# A minibinder against the phenylalanine loop of Acinetobacter N-acetylglutamate synthase

A loop phenylalanine, preceded by two glycines, was the landmark of this site on N-acetylglutamate synthase from Acinetobacter. Around it lay a patch of valine and alanine side chains and a more polar loop bearing aspartate, asparagine and serine. A 94-residue minibinder met this surface with its second and third helices.

Target sequence: MLNLLNNKVFMSVANTANGDVNSATRFYYNQKNGVVTATYSGGFVVKGSIIGKMLDEYNFEICYQHLTVAGELKAGHCKSKISLLDNDVIKIDETWKFLTGDQAEGTSELVEVVLN

Starting binder sequence: MSPERRRRERERLAKRLEAIARRAGALLERLRASGSPAYDRNLADLGRAKRRLAELLRDPDINLERLAGALDSFEEEVARAERQEEERERRARQ

Co-folded model of the target and the binder:
């Protein structure tokens, strides 16, 4: 297993209208022994955390939770697919669903932030 | 924070939102006038951010530090869109 998510930073490049994430949100991912962890913040997210598992080389599943600017605690589930773009830049396609509140659902795209 | 200081801080944040929103409006007009393919997405995204921030400012119990952070994010969103349009225009001149 290539640990593609280990020590990687992502930003949102697309999200549906019902999400708390925008282009200012940053996701700090790690991957080890098939376990996925991350933290995130920015947009309307004060702080969020992720724990999940790899399903195979390019597919993983997570639970996430975050505090919003409005003061809401939200939790949800996401299934994600990894693809490699030009120059091995990582893209993640997410299908998410909140398990709290109105149980909104949607999709998003994350792209690896490459410095320089 | 005293009630008076809280009211003053809320007013400062409201003025800051107005300033960022004017900046976003100028960007959107620039995108529209130049025929940028980014116009529709920015109109939707920046409009949504503005509306959510305005709603939060009306909440008497909003945490002002969290609101200030969200204004930082909105400002960064606008700045990023401005840099992307400047780059597109520069390439078009070459």
């Amino acid at each position: 297993m290539l640990n593609l998510l280990n020590n990687k930073v992502f930003m949102s490049v697309a999200n549906t209208a019902n999400g708390d994430v925008n282009s200012a949100t940053r996701f700090y991912y790690n991957q080890k022994n098939g376990v996925v962890t991350a933290t995130y913040s920015g947009g309307f997210v004060v702080k969020g955390s992720i724990i999940g598992k790899m399903l195979d080389e390019y597919n993983f599943e997570i639970c996430y939770q975050h505090l919003t600017v409005a003061g809401e605690l939200k939790a949800g589930h996401c299934k994600s697919k990894i693809s490699l773009l030009d120059n091995d830049v990582i893209k993640i396609d997410e299908t998410w669903k909140f398990l709290t509140g109105d149980q909104a659902e949607g999709t998003s795209e994350l792209v690896e932030v490459v410095l320089n | 924070m005293s009630p008076e200081r809280r009211r003053r801080e809320r007013e400062r944040l409201a003025k800051r939102l107005e300033a960022i929103a004017r900046r976003a409006g100028a960007l959107l007009e620039r995108l529209r006038a130049s025929g940028s393919p980014a116009y529709d997405r920015n109109l939707a995204d920046l409009g949504r951010a503005k509306r959510r921030l305005a709603e939060l400012l009306r909440d008497p119990d909003i945490n002002l530090e969290r609101l200030a952070g969200a204004l930082d994010s909105f400002e960064e969103e606008v700045a990023r869109a401005e840099r992307q349009e400047e780059e597109r225009e520069r390439r078009a001149r070459q």

Nothing was measured at the bench, and every structure and change in binding described here was a computed prediction.

Along binder helix 2, A49, R52, L53 and L56 gathered around that phenylalanine, target F44, while R41 and R48 reached toward target V13, A14 and A17. Along helix 3, binder R66 and A70 covered target V69, and binder S73, E77 and R80 met target G43, N22 and M11, respectively. Each new design was made from the best one so far, the working design, and compared with it.

## The polar contacts and the valine patch

The first design combined R41→K with L56→F. Basically, the pair pushed predicted binding far downward. Binder R41 had hydrogen-bonded to the backbone of target V13, and binder L56 had nestled among target F44, V69 and A70. The variant could not be placed reliably on the target. A phenyl ring may have crowded the leucine's niche, but the lysine could also have contributed.

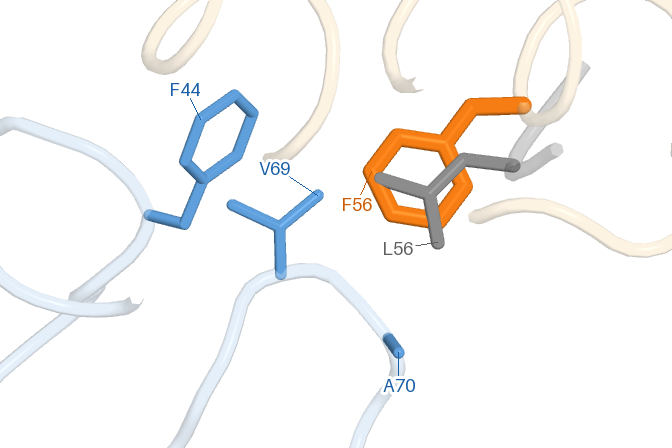
Binder L56→F beside target F44, V69 and A70, with the old side chain gray, the new one orange and target residues blue. Throughout, dashed lines are the polar contacts of just the one model drawn; a bond that most other predictions lack is treated as absent in the text.

Once R52→Y and R66→L were introduced, binding was expected to fall far below that of the working design. Binder R52 had formed a salt bridge with target D20 and a hydrogen bond to the G19 backbone, while binder R66 had bonded to the backbone of target V69. No dependable complex emerged. Tyrosine lacks the charge for that bridge, and a leucine side chain cannot donate a hydrogen bond, so either loss might have mattered.

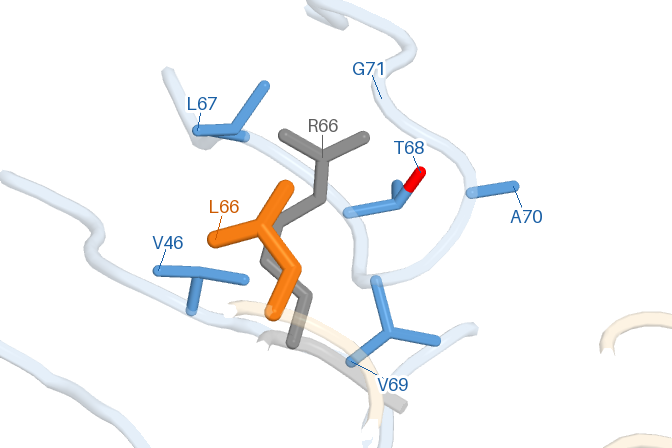
Binder R66→L with target V46 and the stretch from L67 to G71.

As a result of E77→Y alone, predicted affinity dropped steeply. The glutamate, on helix 3, had rested against target N22 and hydrogen-bonded to it. With tyrosine, the binder's position became uncertain, suggesting that a bulky ring was a poor replacement for a carboxylate beside this polar loop.

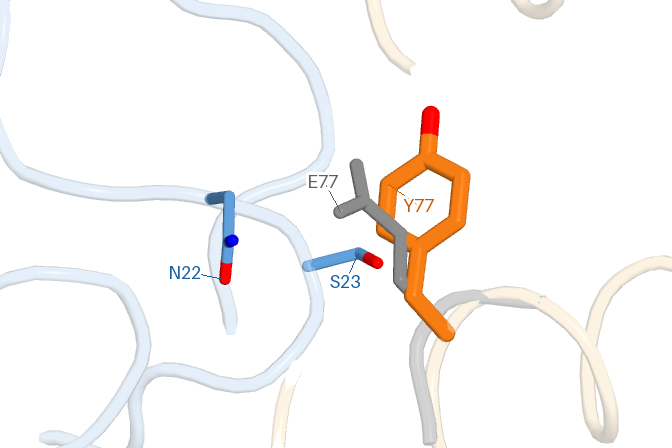
Binder E77→Y near target N22 and S23, with the variant laid onto the earlier design's pose.

For R41→E with E77→R, the computation gave much weaker binding. Both substitutions reversed a charge, and no trustworthy arrangement of the chains resulted. Glutamate could not donate a hydrogen bond to the target V13 backbone as arginine had, and an arginine facing target N22 offered donors where there had been acceptors. Their effects could not be separated.

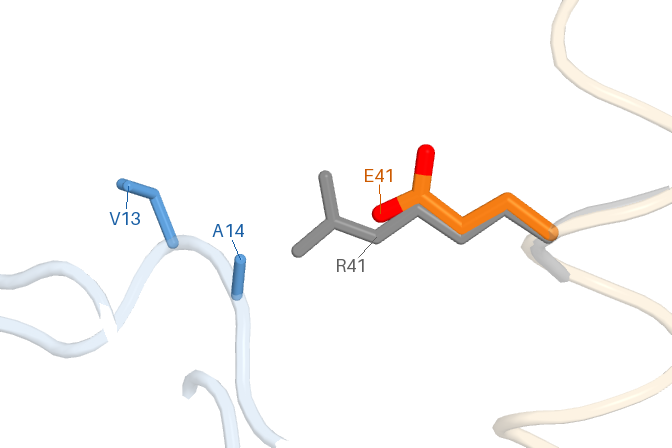
Binder R41→E near target V13 and A14, with the variant laid onto the earlier design's pose.

R66→I by itself sent predicted binding sharply downward. The arginine had lain across target V46 and V69 in addition to making its backbone hydrogen bond. Isoleucine might seem a natural partner for two valines, yet the binder found no convincing placement. Perhaps its branch next to the backbone fitted badly where arginine's flexible stem had passed.

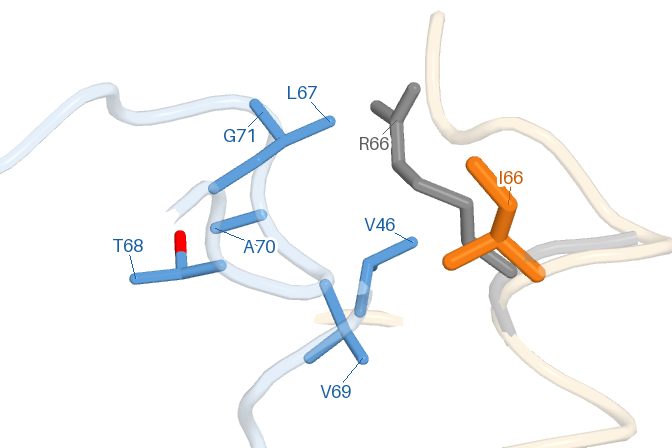
Binder R66→I beside target V46, V69 and neighboring residues.

With R48→V and R66→L together, binding was expected to decrease greatly. Binder L66 still touched target V46 and V69 but made no hydrogen bond, and the shorter V48 lost hold of target A17. Elsewhere, binder A49 left target F44, and binder E77 traded its packing against target N22 for a hydrogen bond to S23. Keeping nonpolar contact with the valines was apparently not enough, and the starting sequence remained the working design.

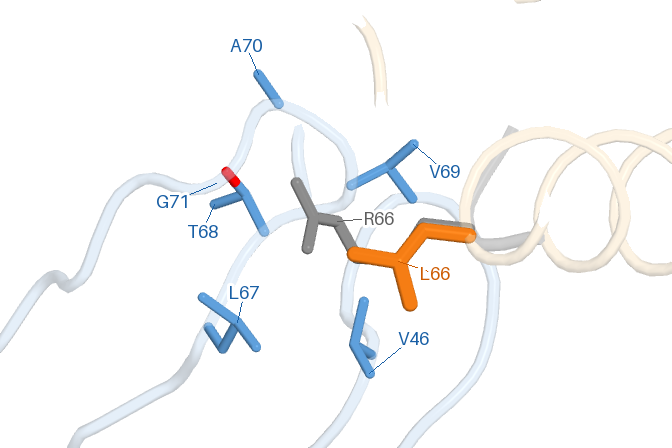
Binder R66→L with target V46 and residues L67 through G71.

As a result of R66→A and L67→V, predicted affinity increased. Alanine kept contact with target V69, which binder residue 67 only grazed before and after. The contacts did not explain the gain: the backbone hydrogen bonds from binder R66 and R41 disappeared, as did the contact between binder R48 and target A17. Evidently the hydrogen bond from position 66 was dispensable in this setting. Both substitutions were carried forward.

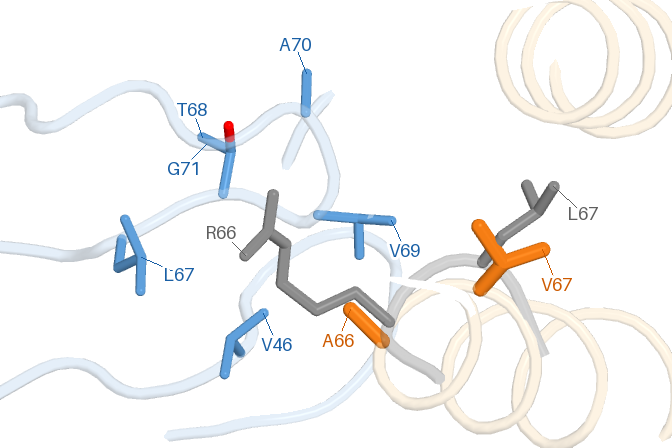
Binder R66→A and L67→V near target V46, V69 and A70.

## Helix 2 around the phenylalanine

The computed result for L56→V was far weaker binding. Leucine had spanned target F44, V69 and A70, whereas valine reached only A70. Since this substitution stood alone and preserved the nonpolar chemistry, the likely lesson was one of reach and shape, with one carbon fewer leaving the niche underfilled.

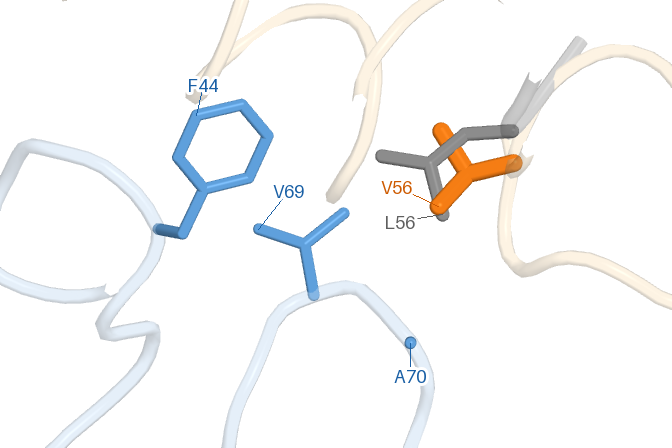
Binder L56→V among target F44, V69 and A70.

Pairing L56→F with V67→F drove modelled binding a long way down. One ring replaced the leucine beside target F44, and the other replaced a valine that had scarcely met target V69. The complex was too uncertain for new contacts to be read. Crowding was plausible, although phenylalanine at binder position 56 again came with a second change.

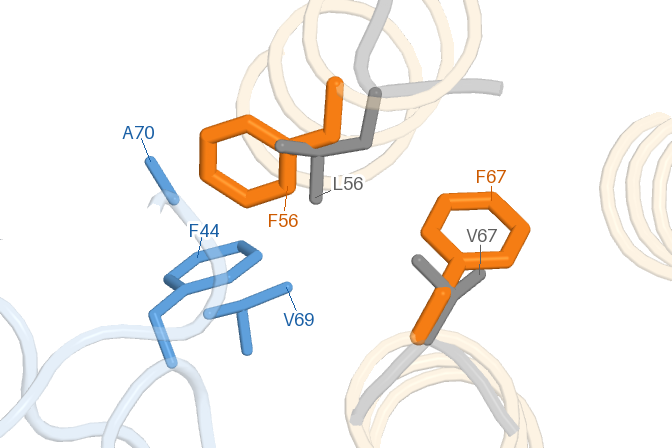
Binder L56→F and V67→F with target F44, V69 and A70.

Once L56→S and R80→S were made, binding was expected to be much poorer than in the working design. Binder S56 merely brushed target V69, and binder S80 gave up the contact with target M11. Binder E76 also lost a salt bridge to target R26. Although binder R48 regained target A17 and hydrogen-bonded to its backbone, this apparently could not offset the losses.

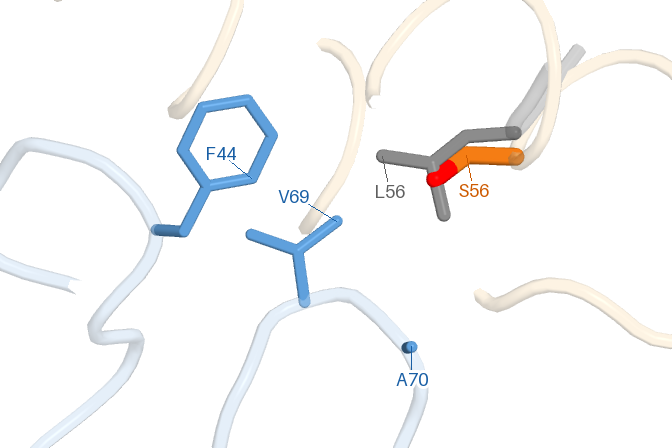
Binder L56→S facing target F44, V69 and A70.

Following R52→A and the reversion V67→L, predicted affinity fell heavily. Binder A52 still touched target F44, but the salt bridge to D20 and the hydrogen bond to G19 were gone. Binder residue 67 stayed at the fringe of target V69, which binder I62 now contacted. Losing arginine's polar interactions seemed the simplest explanation, though the reversion may have shared the blame.

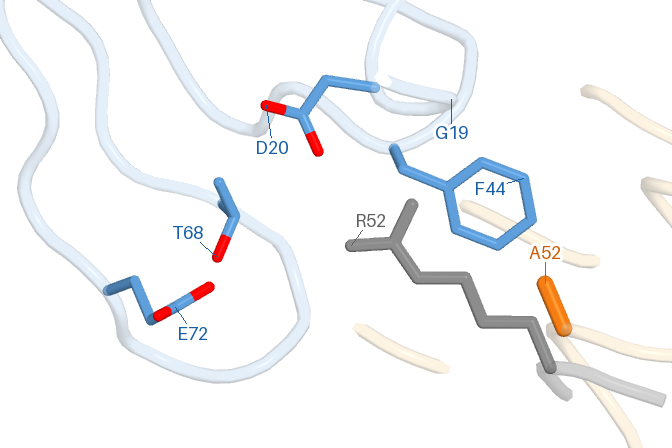
Binder R52→A with target G19, D20, F44, T68 and E72.

## Helix 3 along the glycines and their flanks

For S73→H, the calculation returned much weaker binding. Histidine kept serine's hydrogen bond to the target G43 backbone and added contacts with A24 and G42. However, binder R52 lost its bond to target G19, and binder A66 parted from target V69. Glycines let a helix approach closely, so the larger side chain may have disturbed the seating of its neighbors.

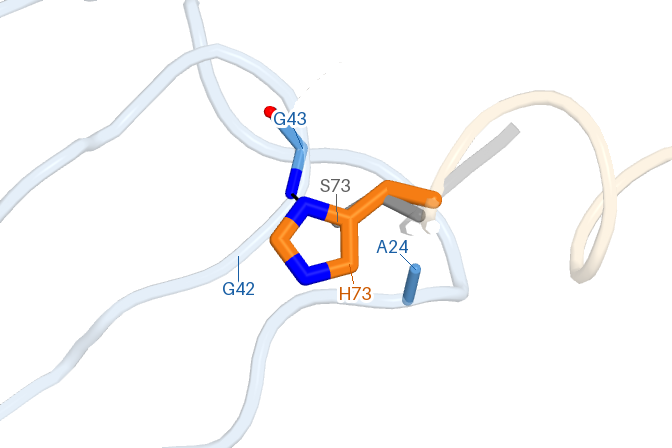
Binder S73→H against target A24, G42 and G43.

R80→Y moved predicted binding upward. At this end of the interface, arginine had touched target M11, and tyrosine kept that contact while adding S23. Aromatic rings sit well against methionine, and removing a positive charge in the vicinity of target R26 may also have helped. The tyrosine joined the working design.

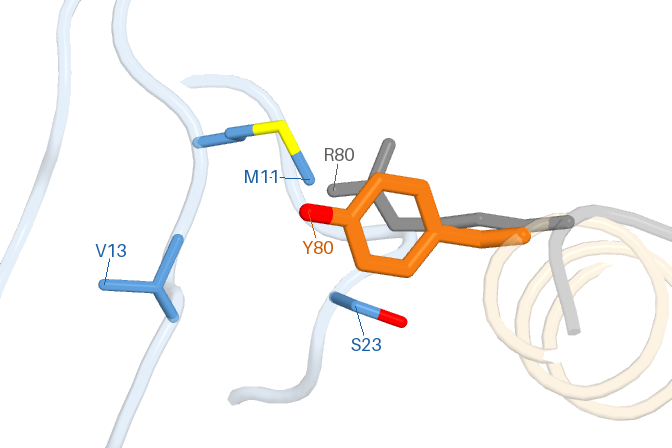
Binder R80→Y beside target M11, V13 and S23.

With A66→G in place, binding was expected to decrease. Alanine's methyl group had leaned on target V69, which glycine hardly reached. The lost contact, perhaps together with glycine's tendency to loosen a helix, suggested that this position needed at least some side chain.

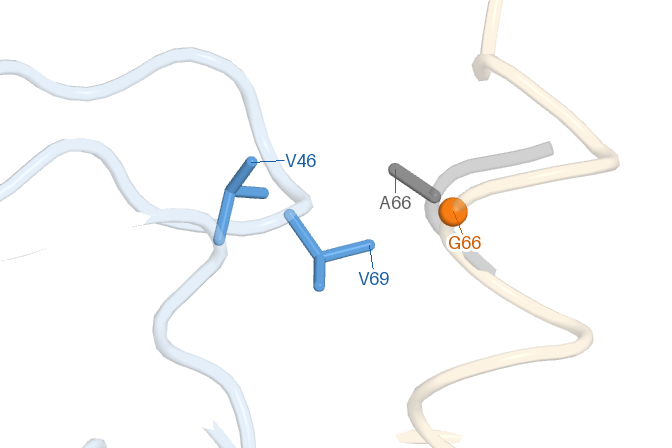
Binder A66→G near target V46 and V69.

As a result of E77→V, modelled affinity decreased greatly. Valine could not hydrogen-bond to target N22 and settled against A24 instead. The binder shifted, its S73 picking up target G42 while its A70 lost both target F44 and V69. Taken with the earlier tyrosine, this suggested that the glutamate helped hold helix 3 in register.

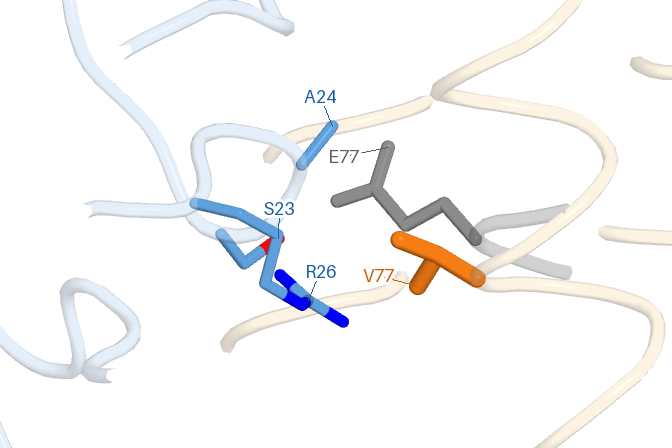
Binder E77→V near target S23, A24 and R26, with the old binder laid onto the new pose.

The prediction for A66→S with S73→Q was far weaker binding. Serine put a hydroxyl where a methyl had met target V69, and glutamine lengthened the side chain that had fitted against target G43. No reliable binding geometry was found. The outcome echoed that of histidine at binder position 73, but could not be assigned to glutamine alone.

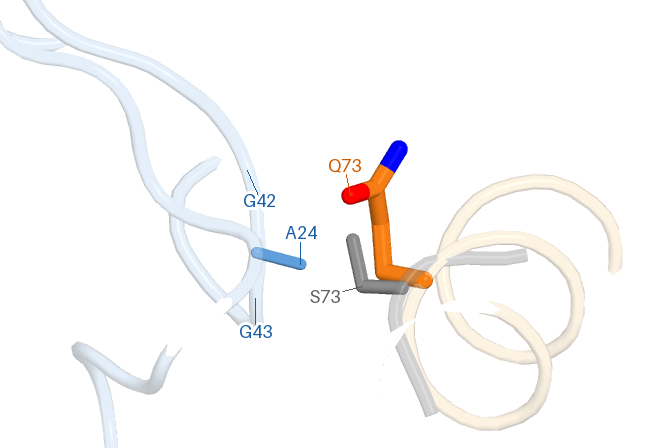
Binder S73→Q with target A24, G42 and G43.

## The rim of the nonpolar patch

Together, N42→A and L53→H pushed predicted binding downward. Binder residue 42 made no consistent target contact in either form. Binder H53 still touched target F44, as leucine had, but binder A70 lost that ring. A more polar imidazole may have been a poorer neighbor for phenylalanine, although an indirect effect from position 42 remained possible.

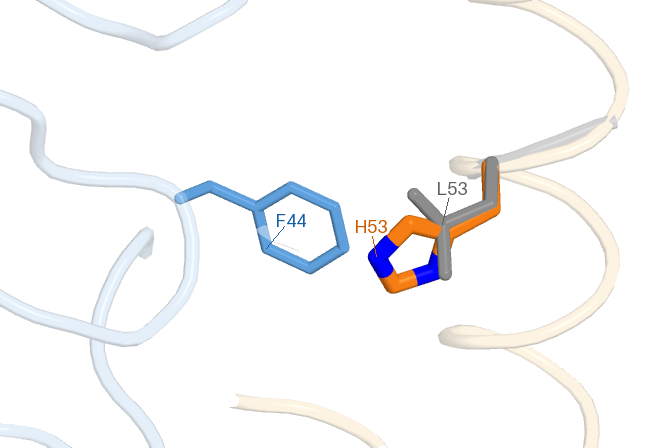
Binder L53→H beside target F44.

Once R41→Y and A70→F were combined, binding was expected to drop far below that of the working design. Binder R41 by then only skimmed target V13, whereas binder A70 was tucked against target F44 and V69. The variant had no well-defined position on the target. A large ring in an alanine's space seemed the likelier cause, though it was not tested alone.

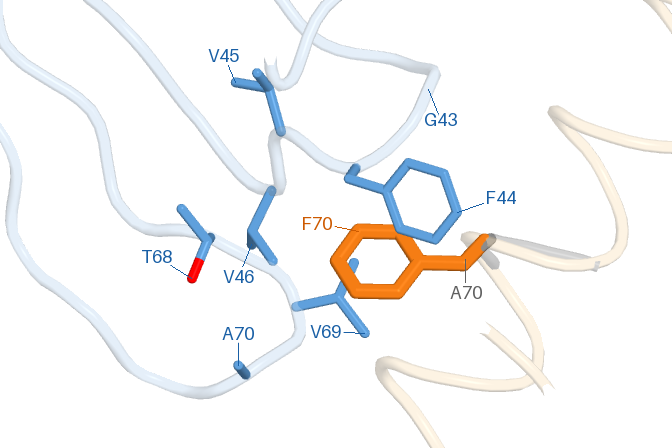
Binder A70→F near target G43, F44, V46 and V69, with the variant laid onto the earlier design's pose.

As a result of A49→S and A66→H, predicted affinity rose. Binder S49 touched target F44, as alanine had. Binder H66 kept target V69 and recovered V46, perhaps because a flat ring could lie across both valines. Leucine had reached the same pair in a much poorer design, however, so those contacts alone did not account for the gain, and the serine may have contributed. Both substitutions were kept.

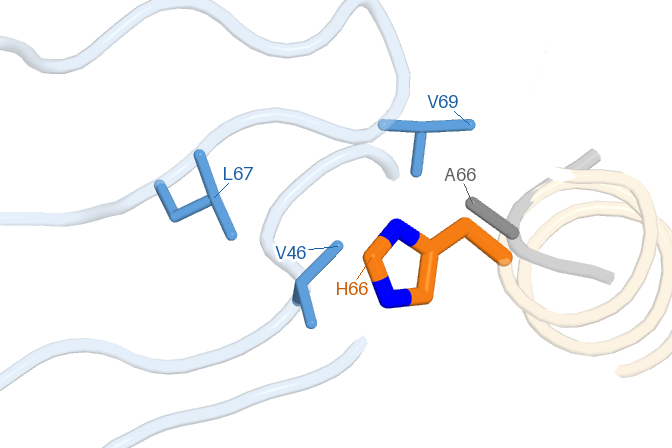
Binder A66→H with target V46, L67 and V69.

## The whole interface

That last design was the best overall, with far better predicted binding than the start and a confidently modelled interface. Its net substitutions were A49→S, R66→H, L67→V and R80→Y.

Final binder sequence: MSPERRRRERERLAKRLEAIARRAGALLERLRASGSPAYDRNLADLGRSKRRLAELLRDPDINLEHVAGALDSFEEEVAYAERQEEERERRARQ

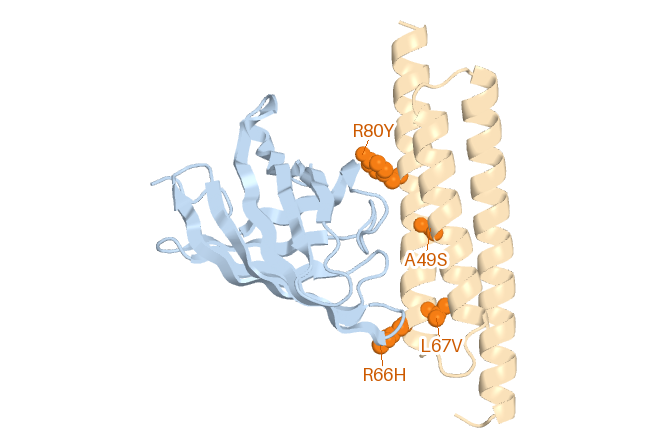
The whole final complex, with the target pale blue, the binder pale orange and side chains that differ from the start as orange spheres.

The predictions favored a closely fitted cover over target F44 and V69. Leucine suited binder position 56, where even shortening to valine was costly. Paired substitutions gave more tentative support to leucine at 53 and small side chains at 49 and 70. Binder position 66 carried alanine or histidine in improved designs, while isoleucine and glycine each lowered predicted binding.

Around that center, the predictions favored binder R52 opposite target D20, a compact serine at 73 against the target G43 backbone, glutamate at 77 for target N22, and tyrosine at 80 over target M11 and S23. They argued against adding bulk where helix 3 passed close to the target, and against giving up the polar side chains at binder positions 52 and 77.